# Designing a nanobody against the S1 motif domain of RRP5

The target is the S1 motif domain of RRP5, an rRNA biogenesis protein from Arabidopsis thaliana.

Target sequence: GSVVHAEITEIKPFELRVNFGNSFRGRIHITEVNDASTSDEPFAKFRVGQSISARVVAKPCHTDIKKTQLWELSVK

The binder is a nanobody with this starting sequence: QVQLQESGGGLVQAGGSLRLSCAASGSSLSDYDVGWYRQAPGKEREFVAGIAYKHIRRYADSVKGRFTISRDNDTVYLQMNSLKPEDTAVYYCAAYDYRYYSEDDDLFYWGQGTQVTVSS

Structure prediction before any mutation:
Amino acid sequence: GSVVHAEITEIKPFELRVNFGNSFRGRIHITEVNDASTSDEPFAKFRVGQSISARVVAKPCHTDIKKTQLWELSVK
Amino acid sequence: QVQLQESGGGLVQAGGSLRLSCAASGSSLSDYDVGWYRQAPGKEREFVAGIAYKHIRRYADSVKGRFTISRDNDTVYLQMNSLKPEDTAVYYCAAYDYRYYSEDDDLFYWGQGTQVTVSS
């Protein structure tokens, strides 16, 4: 896990979509947000356009080679 | 490969309750992010409530405190209390296998929908 600076591009019900670096796409699933299981609004502190520090936890799934690659990130 | 079936919709007076169910054939929903969405005539489909892989729950502000989502292994439930006419819509169950997520939302599995009508 390297730490990267990521920009939130979309807030979905169960994940944050982000860009990092010049061309990488990623997501932060709700299970990778601190206090998600104890908060009614786990994404309330995040906004589209916000820059956050996130840890890389997995590379994109190789089985989806025709689909947009999404890195798995965490803010835990 | 996942087929979803909603049930439990119907007509109810304001203040009443309904419980929606979403069941999958061929797979357990316990490995999926599952959401309830609704669409009223002339409006865009909107998120209502969802339950993530590790039982993390989310609710739209308009239903918080009135609706409760829950899951057993194969079935996701939406308990709807204190119903209002504004809750009238077709309610859809959607499941997403978070382990195979791509950027395209067309990997969601959707049910056929169940009508909820709340009369004043």

The site spans target strands carrying Lys12, Arg17, Arg25, Arg27, His29 and Glu72, and loops carrying Pro13, Phe14, Ile30, Lys67 and Leu70. Numbering is sequential along each chain, without an antibody scheme. All structures and binding effects here are model predictions, so experiments might show otherwise. Each trial mutates the running best binder and is compared with it.

## p.Gly50Pro/p.Glu103Phe/p.Leu107Glu

What does p.Gly50Pro/p.Glu103Phe/p.Leu107Glu do to binding?

Result: It impairs predicted binding. Beforehand, CDR2 Gly50 grazes target Phe14, while in CDR3 Glu103 forms a salt bridge with target Arg25 and Leu107 rests on target Lys67. Phenylalanine cannot keep that bridge, but the variant has no reliable pose, leaving the cause open.

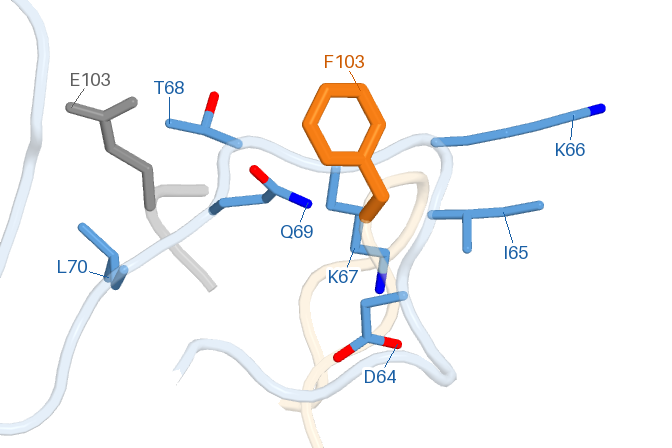
p.Glu103Phe near target Lys67 and Thr68, overlaid on the earlier pose, with the old side chain gray, the new orange and target residues blue. Here and below, any dashes link polar atoms that lie close in one sampled model; the text goes by what most predictions agree on, which may be fewer bonds.

## p.Tyr101Leu

How does p.Tyr101Leu affect the favourability of binding?

Result: It is predicted to be about unaffected. In CDR3, leucine keeps tyrosine's packing on target Arg27 and Leu70 and adds Glu72, though binder Ser102 loses its backbone hydrogen bond to target Arg17. The aromatic ring seems dispensable.

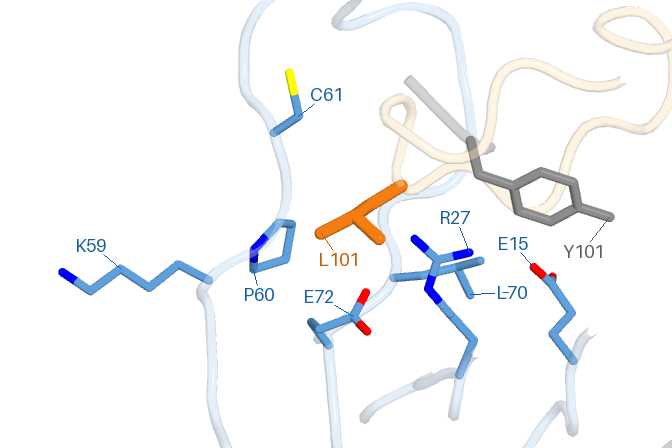
p.Tyr101Leu with target Arg27, Leu70 and Glu72.

## p.Asp33Thr/p.Ile51Val/p.Arg58Tyr

Is the p.Asp33Thr/p.Ile51Val/p.Arg58Tyr variant predicted to bind more strongly?

Result: No, it appears weaker, and its placement is uncertain. Originally, CDR1 Asp33 hydrogen-bonds to target His29, CDR2 Ile51 brushes target Phe14, and Arg58 hydrogen-bonds to the target's Pro13 backbone. Either bond could be disturbed.

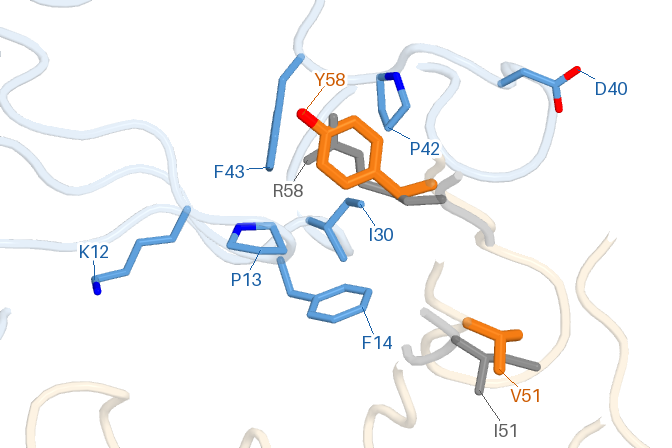
p.Arg58Tyr and p.Ile51Val with target Pro13, Phe14 and Ile30.

## p.Gly50Ala/p.Tyr96Leu/p.Tyr98Ala

How should p.Gly50Ala/p.Tyr96Leu/p.Tyr98Ala rank against the running best?

Result: Below it in predicted binding, with no dependable pose. In CDR3, Tyr96 only skims target Glu15 and Arg27, whereas Tyr98 lies against target His29. Removing that ring may cost packing, or alanine at 50 may crowd the interface near target Phe14.

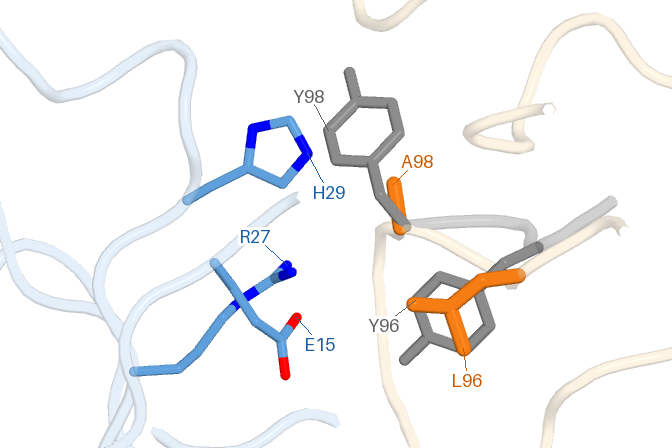
p.Tyr98Ala and p.Tyr96Leu with target Glu15, Arg27 and His29.

## p.Asp33Leu/p.Ala52Arg/p.Arg58Tyr

What does p.Asp33Leu/p.Ala52Arg/p.Arg58Tyr do to binding?

Result: It weakens predicted binding, and no convincing pose emerges. Leucine cannot reproduce Asp33's hydrogen bond to target His29, and arginine may not fit where CDR2 Ala52 meets target Phe14. Tyrosine at 58 again has company, so its own effect is unknown.

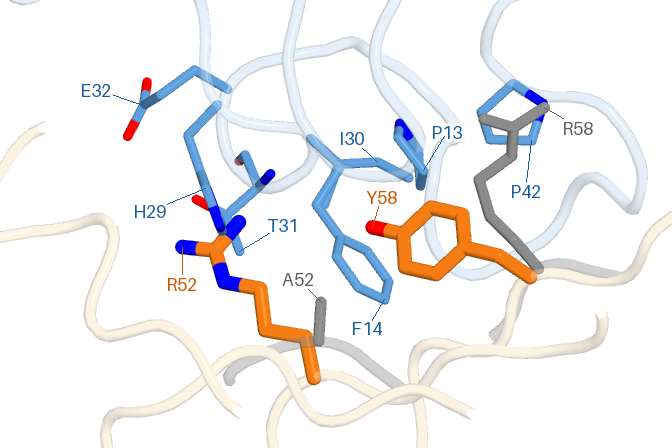
p.Arg58Tyr and p.Ala52Arg, overlaid on the earlier pose, with target Pro13, Phe14 and His29.

## p.Arg57Met/p.Ser102Asp/p.Glu103Trp

How does p.Arg57Met/p.Ser102Asp/p.Glu103Trp affect the favourability of binding?

Result: It stays about the same in the model. Met57 loses arginine's faint touch on target Ser39. Asp102 trades the backbone bond to target Arg17 for a salt bridge with target Lys67. Trp103 gives up the bridge to target Arg25, instead packing against it, Thr68 and Leu70. Gains may offset losses.

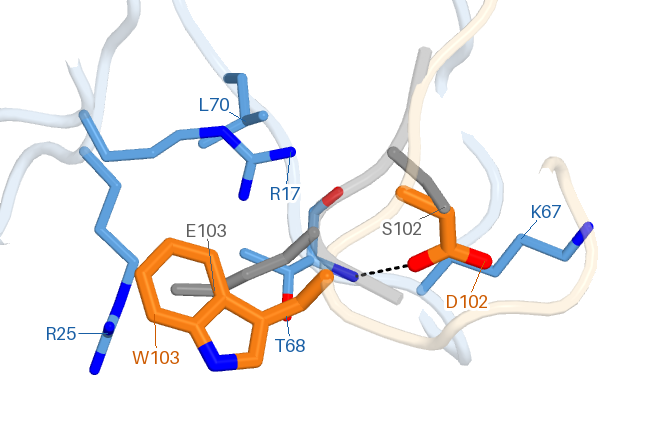
p.Glu103Trp and p.Ser102Asp with target Arg25, Lys67, Thr68 and Leu70.

## p.Tyr96Lys

Is the p.Tyr96Lys variant predicted to bind more strongly?

Result: Yes, it appears stronger and becomes the running best. Lysine turns a marginal contact with target Glu15 into a salt bridge, apparently outweighing the like charge of target Arg27. Binder Phe108 also gains packing on target Phe14, and binder Tyr101 a hydrogen bond to the target's Lys59 backbone.

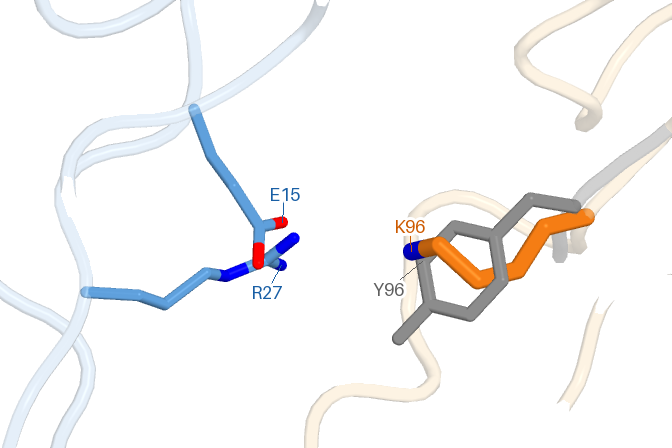
p.Tyr96Lys with target Glu15 and Arg27.

## p.Asp33Pro/p.Val34Ile/p.Lys54Ser

Where does p.Asp33Pro/p.Val34Ile/p.Lys54Ser rank against the running best?

Result: Far below it in predicted binding, without a trustworthy pose. Proline removes the carboxylate that bonds to target His29 and constrains CDR1. Isoleucine adds bulk near target Phe14, and serine shortens the CDR2 side chain resting on target Thr31. Any could contribute.

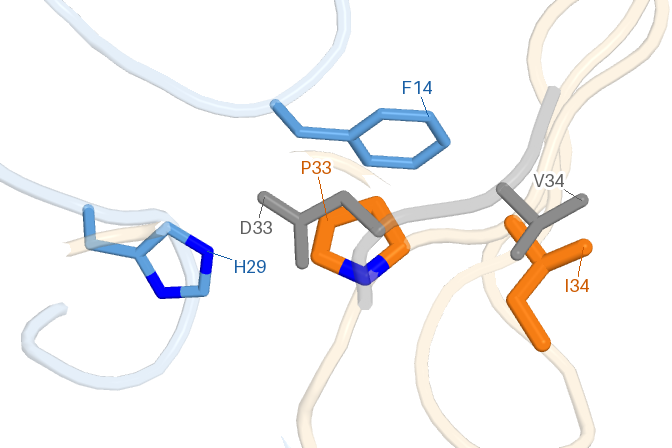
p.Asp33Pro and p.Val34Ile with target Phe14 and His29.

## p.Tyr98Lys

What does p.Tyr98Lys do to binding?

Result: It impairs predicted binding. Lysine keeps both the backbone hydrogen bond to target Arg27 and the packing on target His29, yet binder Ala52 and Phe108 lose their packing on target Phe14. The tyrosine ring may help seat the surrounding interface.

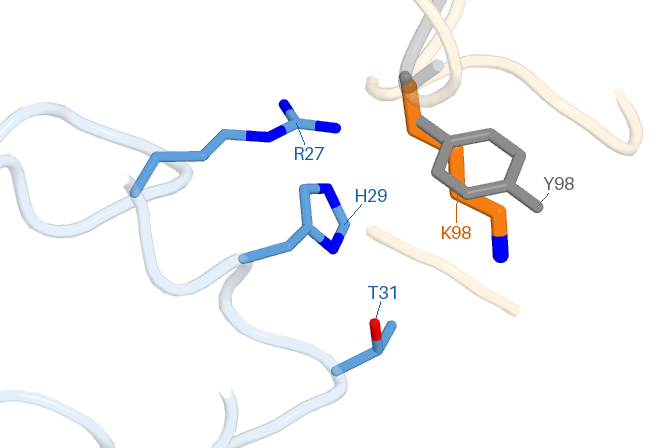
p.Tyr98Lys with target Arg27, His29 and Thr31.

## p.Ala52Ser/p.Arg99Lys/p.Glu103Asp

How does p.Ala52Ser/p.Arg99Lys/p.Glu103Asp affect the favourability of binding?

Result: It goes up in the model, and all three mutations carry forward. Ser52 still meets target Phe14, and Lys99 remains peripheral. Glu103 by now bridges target Arg17 and Arg25; the shorter aspartate keeps the bridge to Arg17. Binder Tyr53 gains packing on target His29, and binder Arg58 on target Pro42 and Phe43, while binder Lys96 loses its salt bridge. A subtle reseating may explain the gain, but no single mutation can be credited.

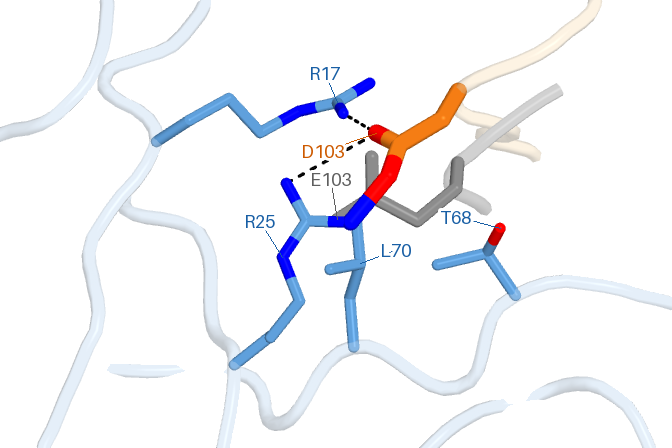
p.Glu103Asp with target Arg17, Arg25 and Thr68.

## p.Lys54His/p.Ile56Tyr/p.Asp106Trp

Is the p.Lys54His/p.Ile56Tyr/p.Asp106Trp variant predicted to bind more strongly?

Result: No, it appears much weaker. His54 loosens contact with target Thr31. Tyr56 keeps isoleucine's packing on target Ile30, Thr31, Ala36 and Ser37 but loses Pro42. Trp106 brushes target Lys67, where aspartate had no lasting contact. These modest changes do not explain so large a drop.

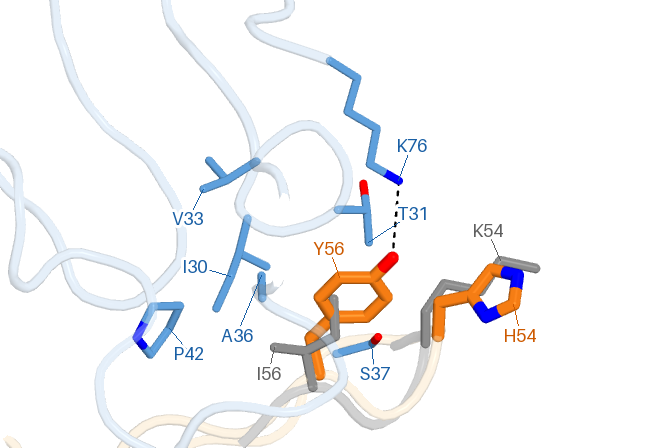
p.Ile56Tyr and p.Lys54His with target Ile30, Thr31, Ala36 and Pro42.

## p.Arg58Ile

How should p.Arg58Ile rank against the running best?

Result: About level in predicted binding. Isoleucine gives up arginine's hydrogen bonds to the target backbone at Lys12 and Pro13, and packs on target Phe14 and Ile30. Either hydrophobic contact compensates, or those bonds contribute little.

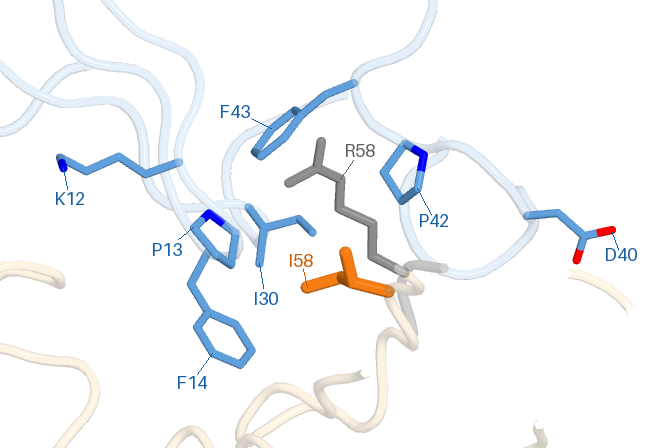
p.Arg58Ile with target Lys12, Pro13, Phe14 and Ile30.

## p.Asp33Glu/p.Tyr101Glu/p.Asp106Tyr

What does p.Asp33Glu/p.Tyr101Glu/p.Asp106Tyr do to binding?

Result: It greatly impairs predicted binding. Glu33 keeps the bond to target His29 but brings its negative charge near target Glu15. Glu101 loses tyrosine's packing on target Arg27 and its bonds to the target backbone at Cys61 and Leu70. Position 106 still makes no lasting contact. Repulsion and lost contacts are both plausible causes.

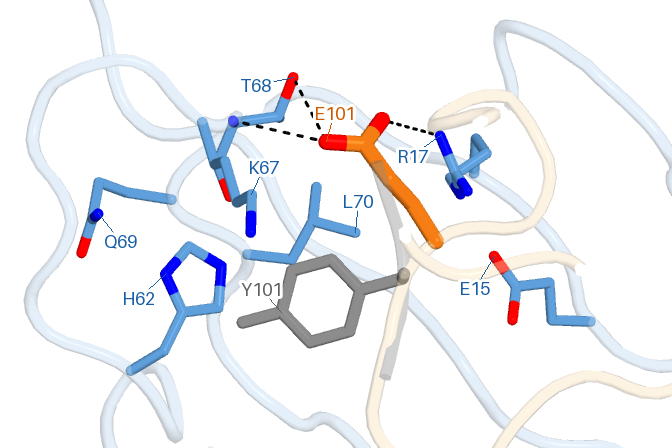
p.Tyr101Glu with target His62, Thr68 and Leu70.

## p.Gly50Lys

How does p.Gly50Lys affect the favourability of binding?

Result: It falls sharply in the model, and no reliable pose remains. Glycine only grazes target Phe14, but there may be little room for a side chain here. That would also fit the variants containing proline or alanine at 50.

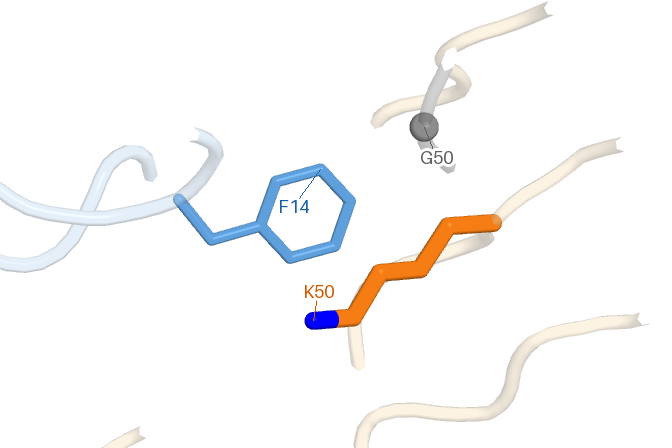
p.Gly50Lys with target Phe14.

## p.Tyr101Arg

Is the p.Tyr101Arg variant predicted to bind more strongly?

Result: Yes, it appears stronger and becomes the running best. Like tyrosine, arginine packs on target Arg27 and Leu70, but it adds a salt bridge with target Glu72 and backbone-to-backbone bonds with target Gln69 and Leu70. Binder Lys96 also regains its bridge to target Glu15. Leucine reached Glu72 without benefit, suggesting that charge pairing matters, despite nearby Arg27.

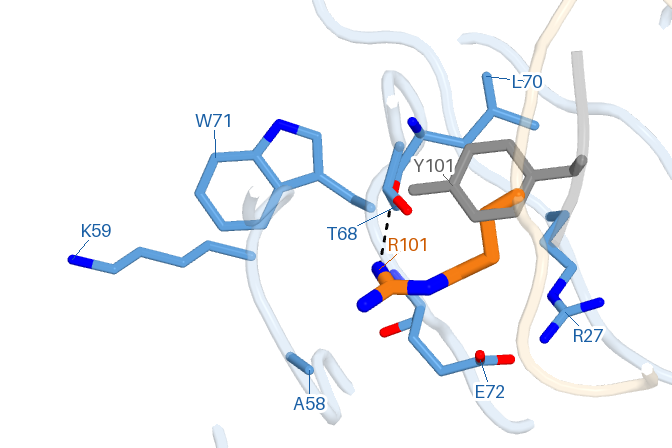
p.Tyr101Arg with target Arg27, Leu70 and Glu72.

## p.Arg57Lys/p.Ser102Ile/p.Leu107Gly

Where does p.Arg57Lys/p.Ser102Ile/p.Leu107Gly rank against the running best?

Result: Above it in predicted binding, so all three mutations carry forward. Lys57 stays peripheral, Ile102 exchanges the backbone bond to target Arg17 for packing on target Lys67, and Gly107 drops a faint contact. Binder Asp104 now bonds to target Arg17, and binder Asp103 pairs backbones with target Thr68, though binder Lys96 again loses its bridge. CDR3 may settle better, but the contributions cannot be separated.

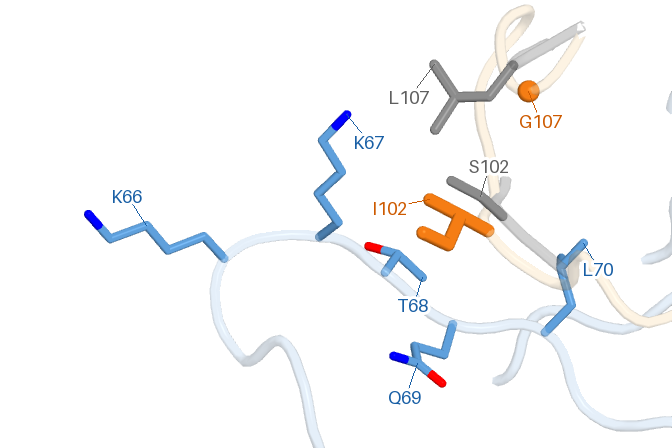
p.Ser102Ile and p.Leu107Gly with target Lys66, Lys67 and Thr68.

## p.Ser52Lys/p.Lys57Leu/p.Arg101Ser

What does p.Ser52Lys/p.Lys57Leu/p.Arg101Ser do to binding?

Result: It severely weakens predicted binding and leaves the pose uncertain. Serine at 101 cannot form the salt bridge with target Glu72, and lysine at 52 may crowd target Phe14 and His29. Position 57 had only light contacts to lose.

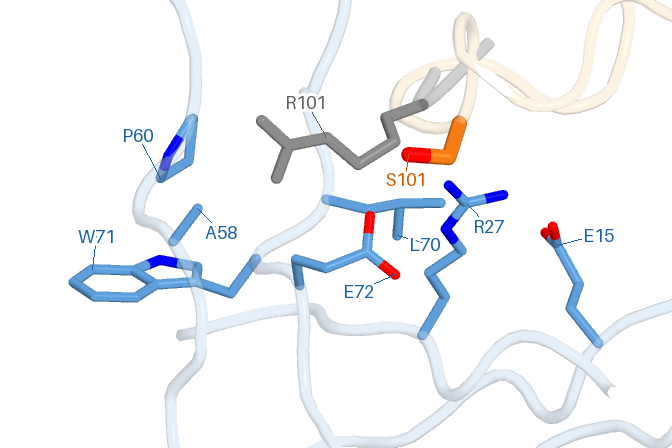
p.Arg101Ser, overlaid on the earlier pose, with target Arg27, Leu70 and Glu72.

## p.Arg58Gly

How does p.Arg58Gly affect the favourability of binding?

Result: It is predicted to change little. Glycine loses the bonds to the target's Lys12 and Pro13 backbone and merely skims target Asp40 and Pro42. Together with the isoleucine trial, this suggests that Arg58 contributes less than its contacts imply. The running best keeps arginine.

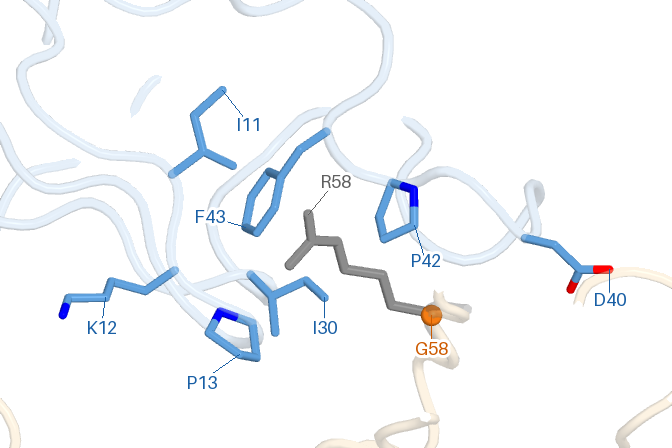
p.Arg58Gly with target Lys12, Pro13, Asp40 and Pro42.

## The final design

The overall best carries p.Ala52Ser/p.Arg57Lys/p.Tyr96Lys/p.Arg99Lys/p.Tyr101Arg/p.Ser102Ile/p.Glu103Asp/p.Leu107Gly. It is predicted to bind far better than the start, with a confidently modelled interface.

Final sequence: QVQLQESGGGLVQAGGSLRLSCAASGSSLSDYDVGWYRQAPGKEREFVAGISYKHIKRYADSVKGRFTISRDNDTVYLQMNSLKPEDTAVYYCAAKDYKYRIDDDDGFYWGQGTQVTVSS

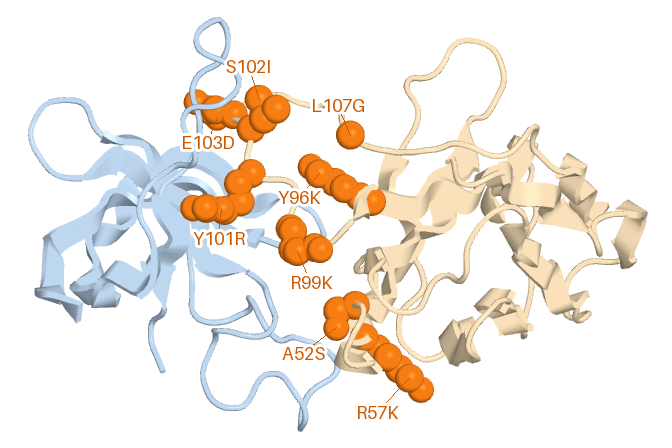
The whole final complex, target pale blue and binder pale orange, with side chains that differ from the start as orange spheres.

## What this target wants from a binder

The predictions favor a CDR3 that matches local charges. Binder Arg101 pairs with target Glu72, while binder Asp103, Asp104 and Asp105 meet the target's basic Arg17, Arg25, Lys67 and Lys12. Lysine is favored over tyrosine at binder position 96, although its bridge to target Glu15 is absent from the final model.

They also favor keeping binder Tyr98, whose backbone bonds to target Arg27, and binder Phe108 packs usefully close to target Phe14. Binder Asp33 at target His29 and Ile56 against target Ile30 look worth preserving, though both were changed only in combinations. Binder position 58 tolerates isoleucine or glycine.

The clearest things to avoid are lysine at binder positions 50 and 98. With less certainty, the predictions disfavor any side chain at 50, long basic residues at 52, and glutamate or serine at 101.